# Nanobody replacements against a DUF3081 protein

Target, a DUF3081 domain-containing protein from Pseudoteredinibacter: MSSPQDRRRILLAAGLIQAHGHQQDGVYHLDQVQLDKGPDGYQICLHYNGVNLNLGFHHTLNSDAANRRELEAFYDRLDRIIKNYS

Starting nanobody: DVQLVESGGGLVQAGGSLRLSCAASGFTSSVSIMYWGRQAPGKGREWVSGIMGIGLFTAYASSVKGRFTISRDNAKNTLYLQMNNLKPEDTALYYCVKIVFYPDPATGRDYELDYWGQGTQVTVSS

The predicted pose of the binder on its target:
């Protein structure tokens, strides 16, 4: 189960990527992170370094990270975006 | 003293339109998810439509797609639901929900709180 901290930083970072990122074909790009809608529109999807994070409307978060280190690297990237663009 | 107040409900004939508003006040954090739910008499709650971010990420239940449009005005802290081509089965108490994500840097244990409005009644006559 994801923590409130994880969901909060995803939403914060997604907002900054949308605001400051470059948009191409419906995908926002900022600092090696891509932001897109999920296939059915019920999720926001972030992609970084081969890893996906998907946040839904009902306190749901899932990821295809292979291990904890990949997930932590993703969160570190998001934290850096929050720091640099806030 | 955070508050969510829905308005815009009423009695309308089938095929008609209504615009619901949910005015949010007293919130100190801007990181949130908002959605509309509804509850028909004697039935469970049904998720209707939601919005995340500055309006990019919207979603709709299949029963309302193409008929309902969710939007928000960030300057007014107000969430809207434009309901077109209303049907008798849309009759319900419509309520807004705001999930707010709070930092807690003192403890490092961020938290989420769900806030619920009281609802506004929509009645669609045939």
């Amino acid at each position: 189960m994801s923590s409130p901290q994880d969901r909060r930083r995803i939403l914060l970072a997604a907002g900054l990527i949308q605001a400051h990122g470059h948009q191409q074909d419906g995908v926002y790009h900022l600092d090696q992170v891509q932001l897109d809608k999920g296939p059915d529109g019920y999720q926001i999807c972030l992609h970084y370094n081969g890893v996906n994070l998907n946040l839904g409307f009902h306190h749901t978060l899932n990821s295809d990270a292979a291990n904890r280190r990949e997930l932590e690297a993703f969160y570190d990237r998001l934290d850096r975006i929050i720091k640099n663009y806030s | 003293d955070v508050q969510l107040v829905e308005s815009g409900g009423g009695l309308v004939q089938a095929g008609g339109s209504l615009r619901l508003s949910c005015a949010a006040s007293g919130f100190t954090s801007s990181v949130s998810i908002m959605y509309w739910g509804r509850q028909a008499p004697g039935k469970g709650r049904e998720w209707v439509s939601g919005i995340m971010g500055i309006g990019l990420f919207t979603a709709y239940a299949s029963s309302v797609k193409g008929r309902f449009t969710i939007s928000r005005d960030n300057a007014k802290n107000t969430l809207y639901l434009q309901m077109n081509n209303l049907k008798p089965e849309d009759t319900a108490l419509y309520y807004c929900v705001k999930i707010v994500f709070y930092p807690d840097p003192a403890t490092g244990r961020d938290y989420e709180l769900d806030y619920w409005g009281q609802g506004t009644q929509v009645t669609v006559s045939s």

Both chains are numbered sequentially, without an antibody numbering scheme. The target site combines a helix bearing positively charged R7 and R8 and hydrophobic L11 and L12, strand residues L35 and I44, and loop residues Y42, F57, H58 and H59.

The binder's V31, I33 and F101 cover the helix, while its D110 and E112 form salt bridges with target R8 and R7, respectively. Binder M52 and F57 reach the strands, and its W47 and A59 lie against the loops.

All structures and binding changes here are computational predictions, not observations. Each design is built on, and compared with, the best one so far, called the parent sequence.

## T58N, A59P, F101Y and Y102F

Computationally, the binder carrying T58N, A59P, F101Y and Y102F binds less favorably than the parent sequence. The variant cannot be placed reliably, so its contacts are unknown. A59 originally rests on target Y42 and F57, and proline might distort the backbone there, but no replacement can be singled out.

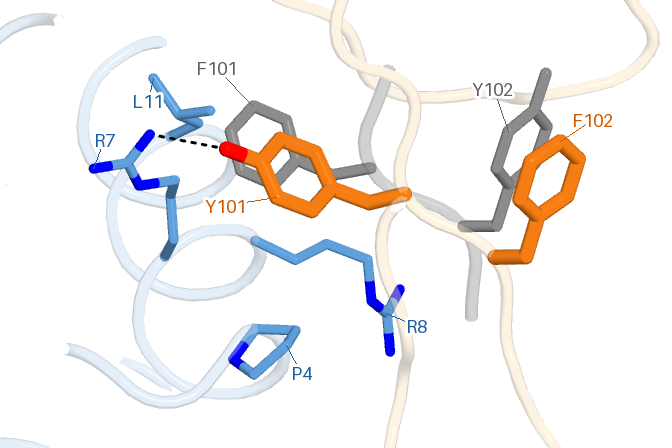
F101Y and Y102F near target P4, R7, R8 and L11, with old side chains gray, new ones orange and target residues blue. In every panel, a dashed line is a polar contact in that particular model; the text counts only contacts that most of the models share.

## F101Y and D114K

Carrying F101Y and D114K, the binder forms an interaction predicted to roughly match that of the parent sequence, which stays in place. Y101 keeps the ring's contacts with target R7, R8 and L11 and adds P4. K114 loses the aspartate's hydrogen bond to target H59, suggesting that this bond is dispensable, unless the tyrosine compensates.

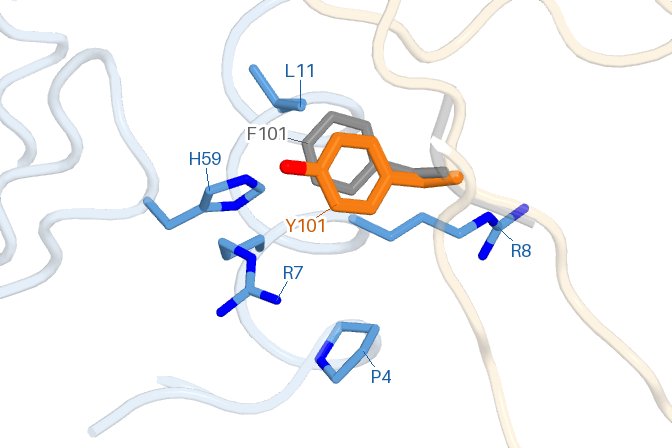
F101Y with target P4, R7, R8, L11 and H59.

## M34E and F101Y

The M34E, F101Y variant is judged equivalent to the parent sequence in predicted binding and is not kept. Position 34 only grazes target F57 with either side chain, and Y101 covers the same helix residues as phenylalanine. Both the added charge and the hydroxyl appear tolerated.

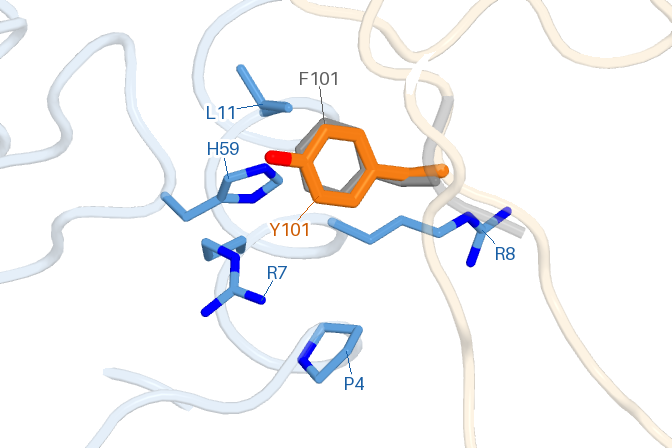
F101Y beside target R7, R8 and L11.

## A59L

Computationally, the A59L binder binds comparably to the parent sequence, so alanine stays. Leucine retains target Y42 and F57 and extends to K37, G41 and Q43, but binder Y60 loses its backbone hydrogen bond to target Y42. The wider packing and the lost bond may cancel out.

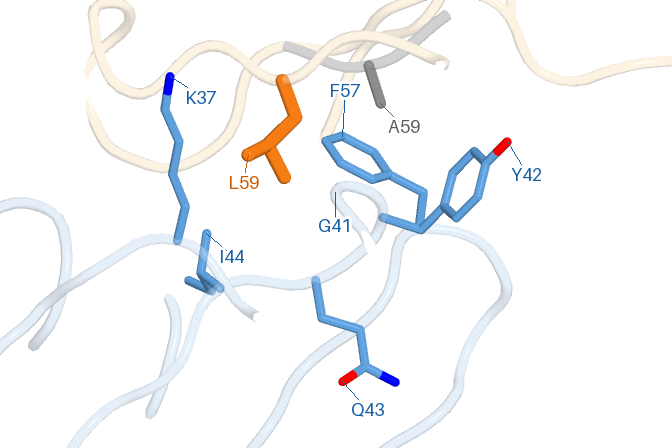
A59L among target K37, G41, Y42, Q43 and F57.

## M34E and D114E

Carrying M34E and D114E, the binder forms a stronger predicted interaction than the parent sequence, and both replacements are carried forward. E34 remains marginal to target F57, and the longer E114 gives up the hydrogen bond to target H59. Binder M52 and F57 gain target G56 and Q43, respectively, while binder W47 loses target Y42. These small exchanges do not clearly explain the gain.

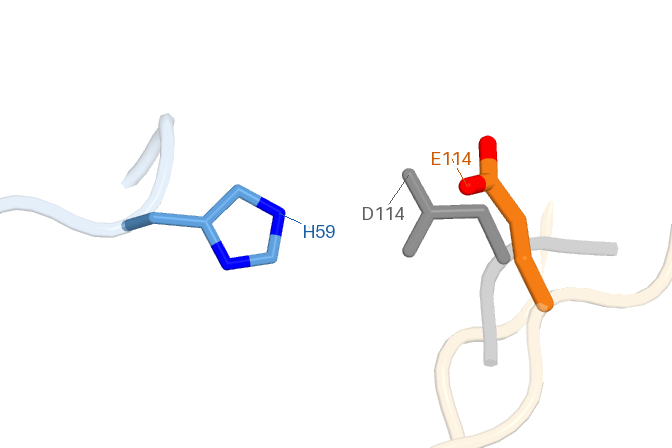
D114E beside target H59.

## I54P, T58I, F101Y and P103Y

The I54P, T58I, F101Y, P103Y variant is judged better in predicted binding and becomes the parent sequence. P54 settles against target G15 and Q18, where isoleucine only skimmed Q18. Y101 keeps its helix contacts, I58 has no stable partner, and Y103 touches target R8 less than proline did. A rigid proline may help seat CDR2, though its contribution is not isolated here.

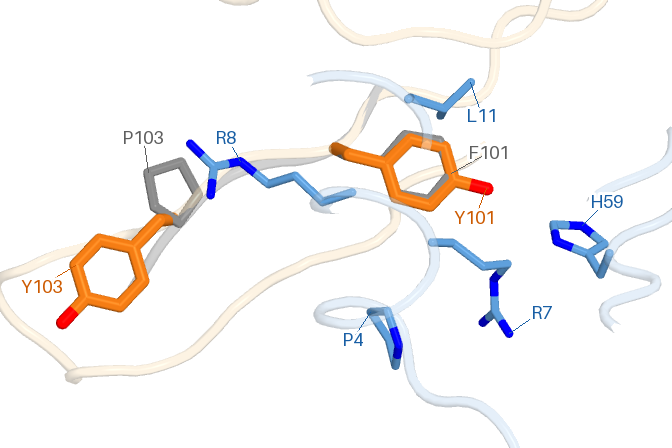
F101Y and P103Y with target P4, R7, R8 and L11.

## V31D, L56G, Y101F and Y102T

Computationally, the binder with V31D, L56G, Y101F and Y102T compares unfavorably with the parent sequence. D31 gains a salt bridge to target R8 but leaves L11, and G56 has no side chain to cover target Q18 and L35. F101 still lies on the helix, while T102 loses only a glancing contact. The lost hydrophobic packing may outweigh the new charge pair.

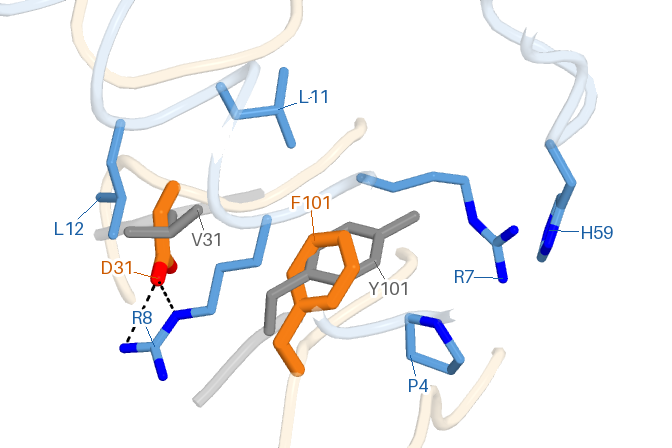
Y101F and V31D with target R7, R8, L11 and L12.

## L56K, F57W, Y101E and D110N

Carrying L56K, F57W, Y101E and D110N, the binder is predicted to interact far more weakly than the parent sequence. No dependable complex emerges, so only the old contacts offer clues. Binder L56 and F57 both lay against target L35, a patch that may resist extra charge or bulk. Y101E removes the ring over the helix, and D110N removes the charge paired with target R8. Any of these could contribute.

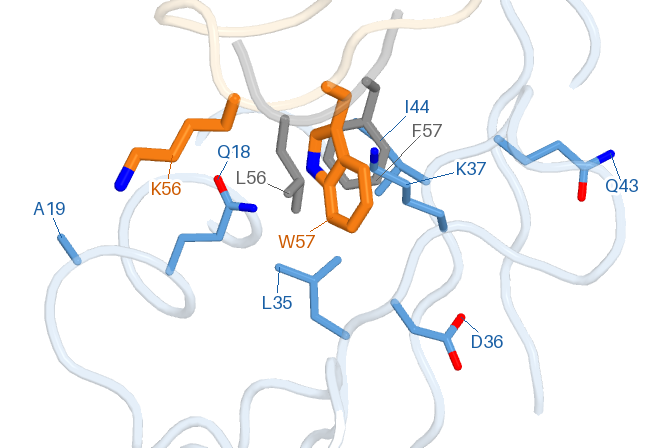
F57W and L56K with target Q18, L35, K37 and I44.

## V31D, Y101F, Y103P and E114D

Set against the parent sequence, the V31D, Y101F, Y103P, E114D variant has worse predicted binding. D31 again trades target L11 for a salt bridge with R8. D114 regains its hydrogen bond to target H59 and F101 stays on the helix, but P103 has no lasting contact. Both D31 designs fall behind, which suggests a preference for valine, although both also carry Y101F.

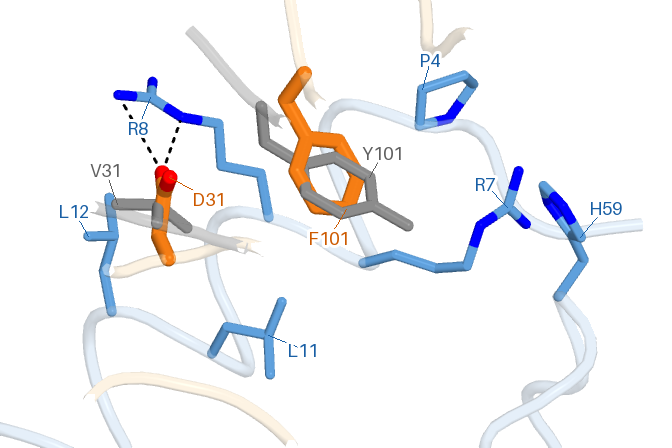
Y101F and V31D near target P4, R8, L11 and L12.

## I51V, L56Y, Y101F and Y102V

Computationally, the binder carrying I51V, L56Y, Y101F and Y102V binds less well than the parent sequence. Y56 keeps target Q18 but exchanges L35 for G15, which binder P54 no longer reaches. Positions 51 and 102 are peripheral, and F101 has the same partners as tyrosine. The rearranged CDR2 packing may be the cost, though the missing hydroxyl at 101 could also matter.

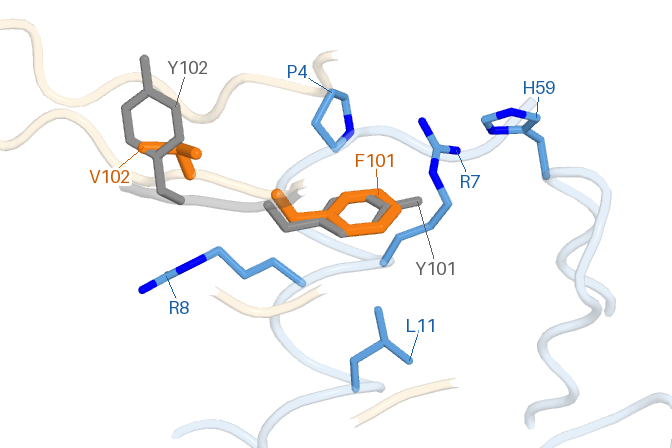
Y101F and Y102V with target R7, R8 and L11.

## I51L and P54A

With I51L and P54A, the modelled interaction is on a par with that of the parent sequence, which is retained. Position 51 still only brushes target F57. A54 loses the proline's contacts with target G15 and Q18, so these seem to contribute little.

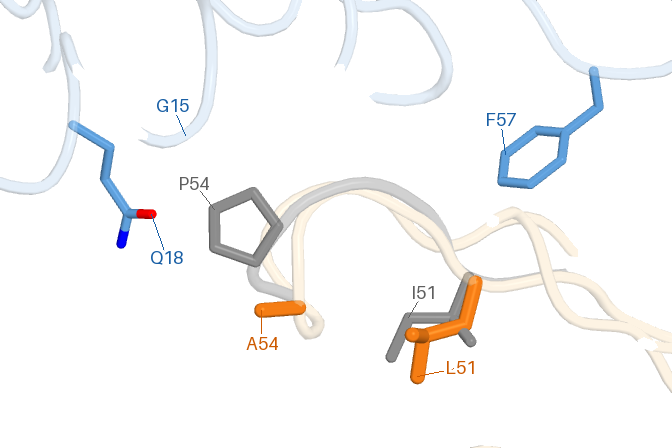
P54A and I51L with target G15, Q18 and F57.

## I58K and D110L

The I58K, D110L variant is judged worse than the parent sequence in predicted binding. K58 scarcely reaches target G41 and Y42. L110 lies against target Q5, R8, R9 and I82 but cannot form the salt bridge to R8. The binder shifts, pulling its V31 off target L11 and its I99 off target H59. The charge pair may help hold the original orientation.

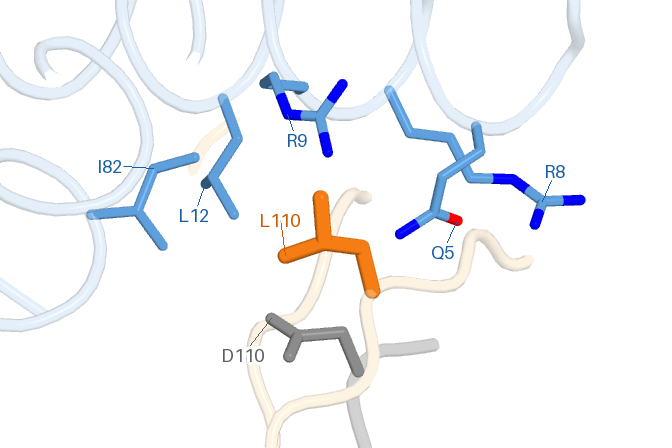
D110L with target Q5, R8, R9 and I82, the old binder overlaid on the new pose.

## L113F

Computationally, the L113F binder binds about as well as the parent sequence, and leucine stays. Neither side chain makes a persistent contact with the target, so the ring apparently has nothing to engage.

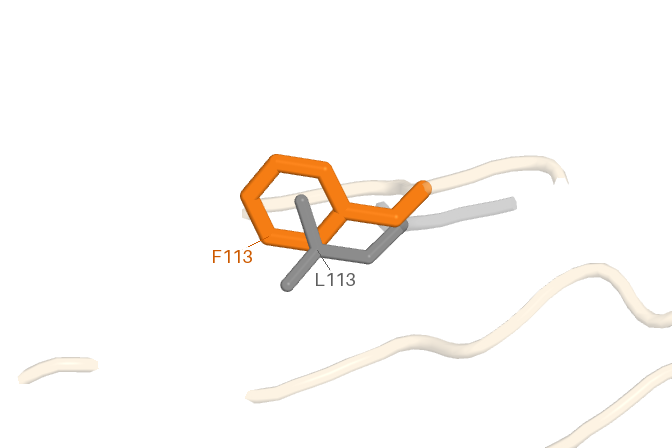
L113F, with no target residue near enough to draw.

## M52I and D110Y

Carrying M52I and D110Y, the binder forms a weaker predicted interaction than the parent sequence. Flexible M52 spans target L11, I44, G56 and F57, whereas branched isoleucine keeps only I44. Y110 gains packing and hydrogen bonds, including one to target D79, but forfeits the salt bridge. The binder again shifts, and the new contacts seem not to repay those lost at the center.

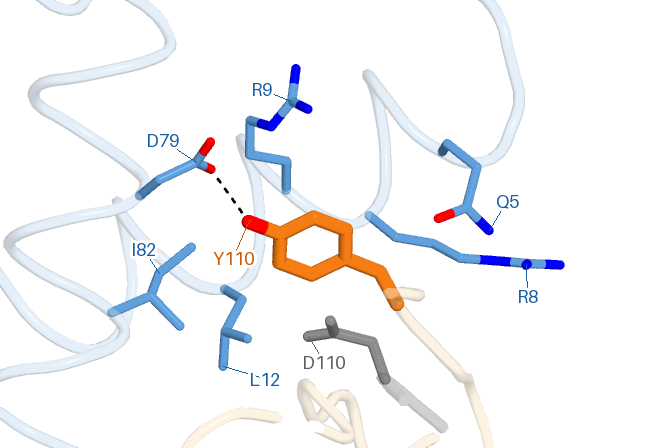
D110Y with target Q5, R8, D79 and I82, the old binder overlaid on the new pose.

## Y101R and E112V

Against the parent sequence, the Y101R, E112V variant has far worse predicted binding. Its placement on the target is uncertain. R101 puts a positive charge where a ring lay against target R7 and R8, and V112 can form neither the salt bridge to target R7 nor the hydrogen bond to H59. A charge mismatch with the basic helix is a plausible cause.

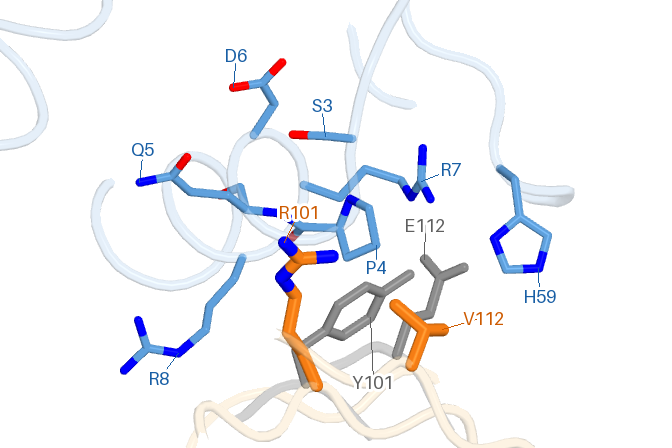
Y101R and E112V near target R7, R8 and H59, the variant overlaid on the earlier design's pose.

## Y102F and D110Q

Computationally, the binder with Y102F and D110Q binds less favorably than the parent sequence. F102 loses only a faint contact with target R8. Q110 keeps target Q5 but loses P4 and the salt bridge to R8, suggesting that a neutral polar side chain cannot stand in for aspartate.

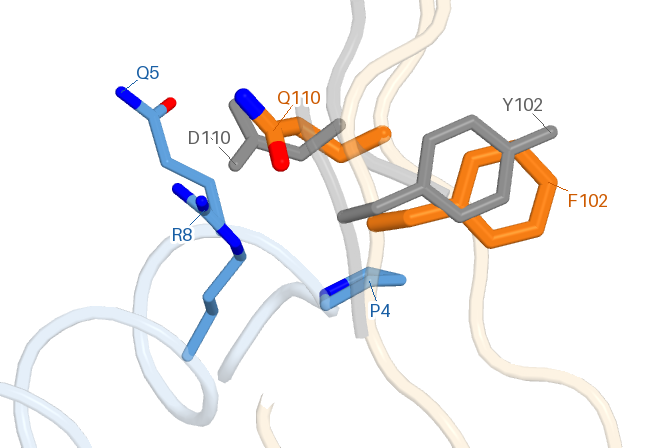
D110Q and Y102F with target P4, Q5 and R8.

## S32T

Carrying S32T, the binder forms a far stronger predicted interaction and becomes the parent sequence. T32 itself only brushes target L11, but its neighbors V31, I33 and Y35 gain target R8, H59 and H58, respectively. Some CDR2 packing on target G15 and Q18 is lost, as is the hydrogen bond from binder E112 to target H59. The added methyl group may act indirectly, settling CDR1 into a better-fitting shape.

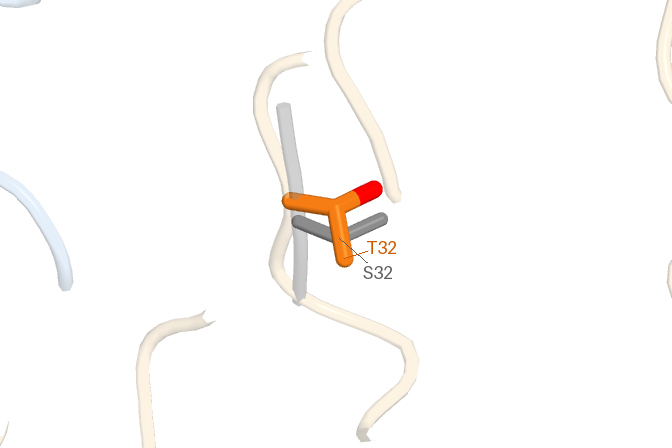
S32T, with no target residue within drawing range.

## G53A and L56T

The G53A, L56T variant is judged equivalent to the parent sequence in predicted binding and is not adopted. A53, like glycine, hardly meets target L11. T56 turns a light contact with target Q18 into hydrogen bonds, which may merely replace bonds to water.

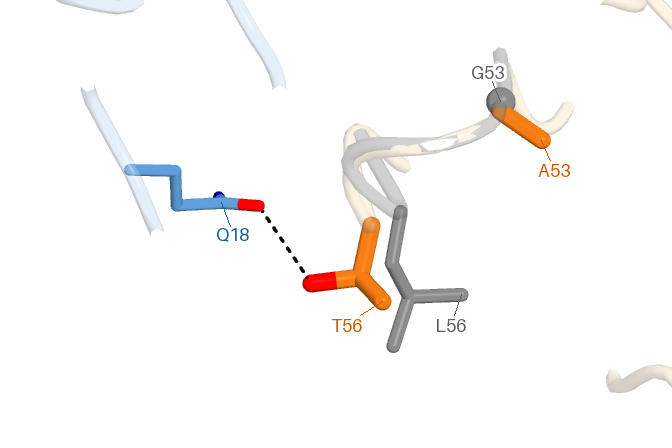
L56T and G53A beside target Q18.

## The best design and what the target wants

The best design carries S32T, M34E, I54P, T58I, F101Y, P103Y and D114E. It is predicted to bind far better than the starting nanobody, with a confidently modelled interface.

Final sequence: DVQLVESGGGLVQAGGSLRLSCAASGFTSSVTIEYWGRQAPGKGREWVSGIMGPGLFIAYASSVKGRFTISRDNAKNTLYLQMNNLKPEDTALYYCVKIVYYYDPATGRDYELEYWGQGTQVTVSS

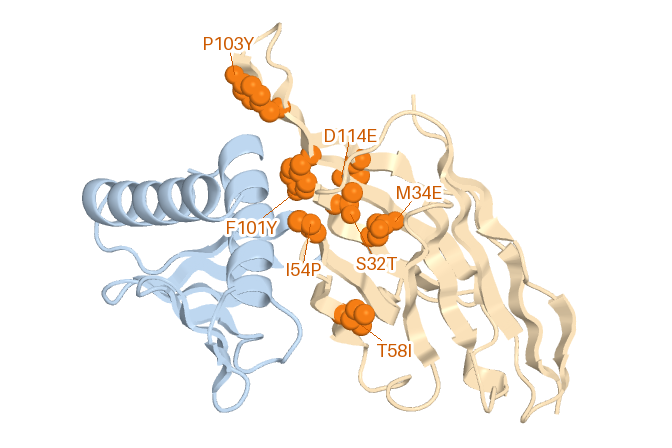
The final complex, with the target pale blue, the binder pale orange and the replaced side chains as orange spheres.

The predictions favor a hydrophobic center bordered by acidic residues. Binder V31, I33, M52 and P54 surround target L11, with methionine's long chain also reaching the strands. Binder F57 covers target L35 and I44, while binder Y35, W47, A59 and I99 meet the aromatic loop residues.

At the basic helix, the favored binder has an aromatic ring at 101, D110 paired with target R8, and E112 paired with target R7. Threonine at 32 is the only gain traced to a single replacement, and it probably works through CDR1 shape. The other retained replacements are supported only as groups.

The predictions argue against removing the acids at binder positions 110 and 112, placing a charge at 101 or aspartate at 31, and swapping M52 for isoleucine, although each warning comes from combined replacements. Extra contacts alone are not enough: neither wider packing at 59 nor new hydrogen bonds at 56 improves predicted binding.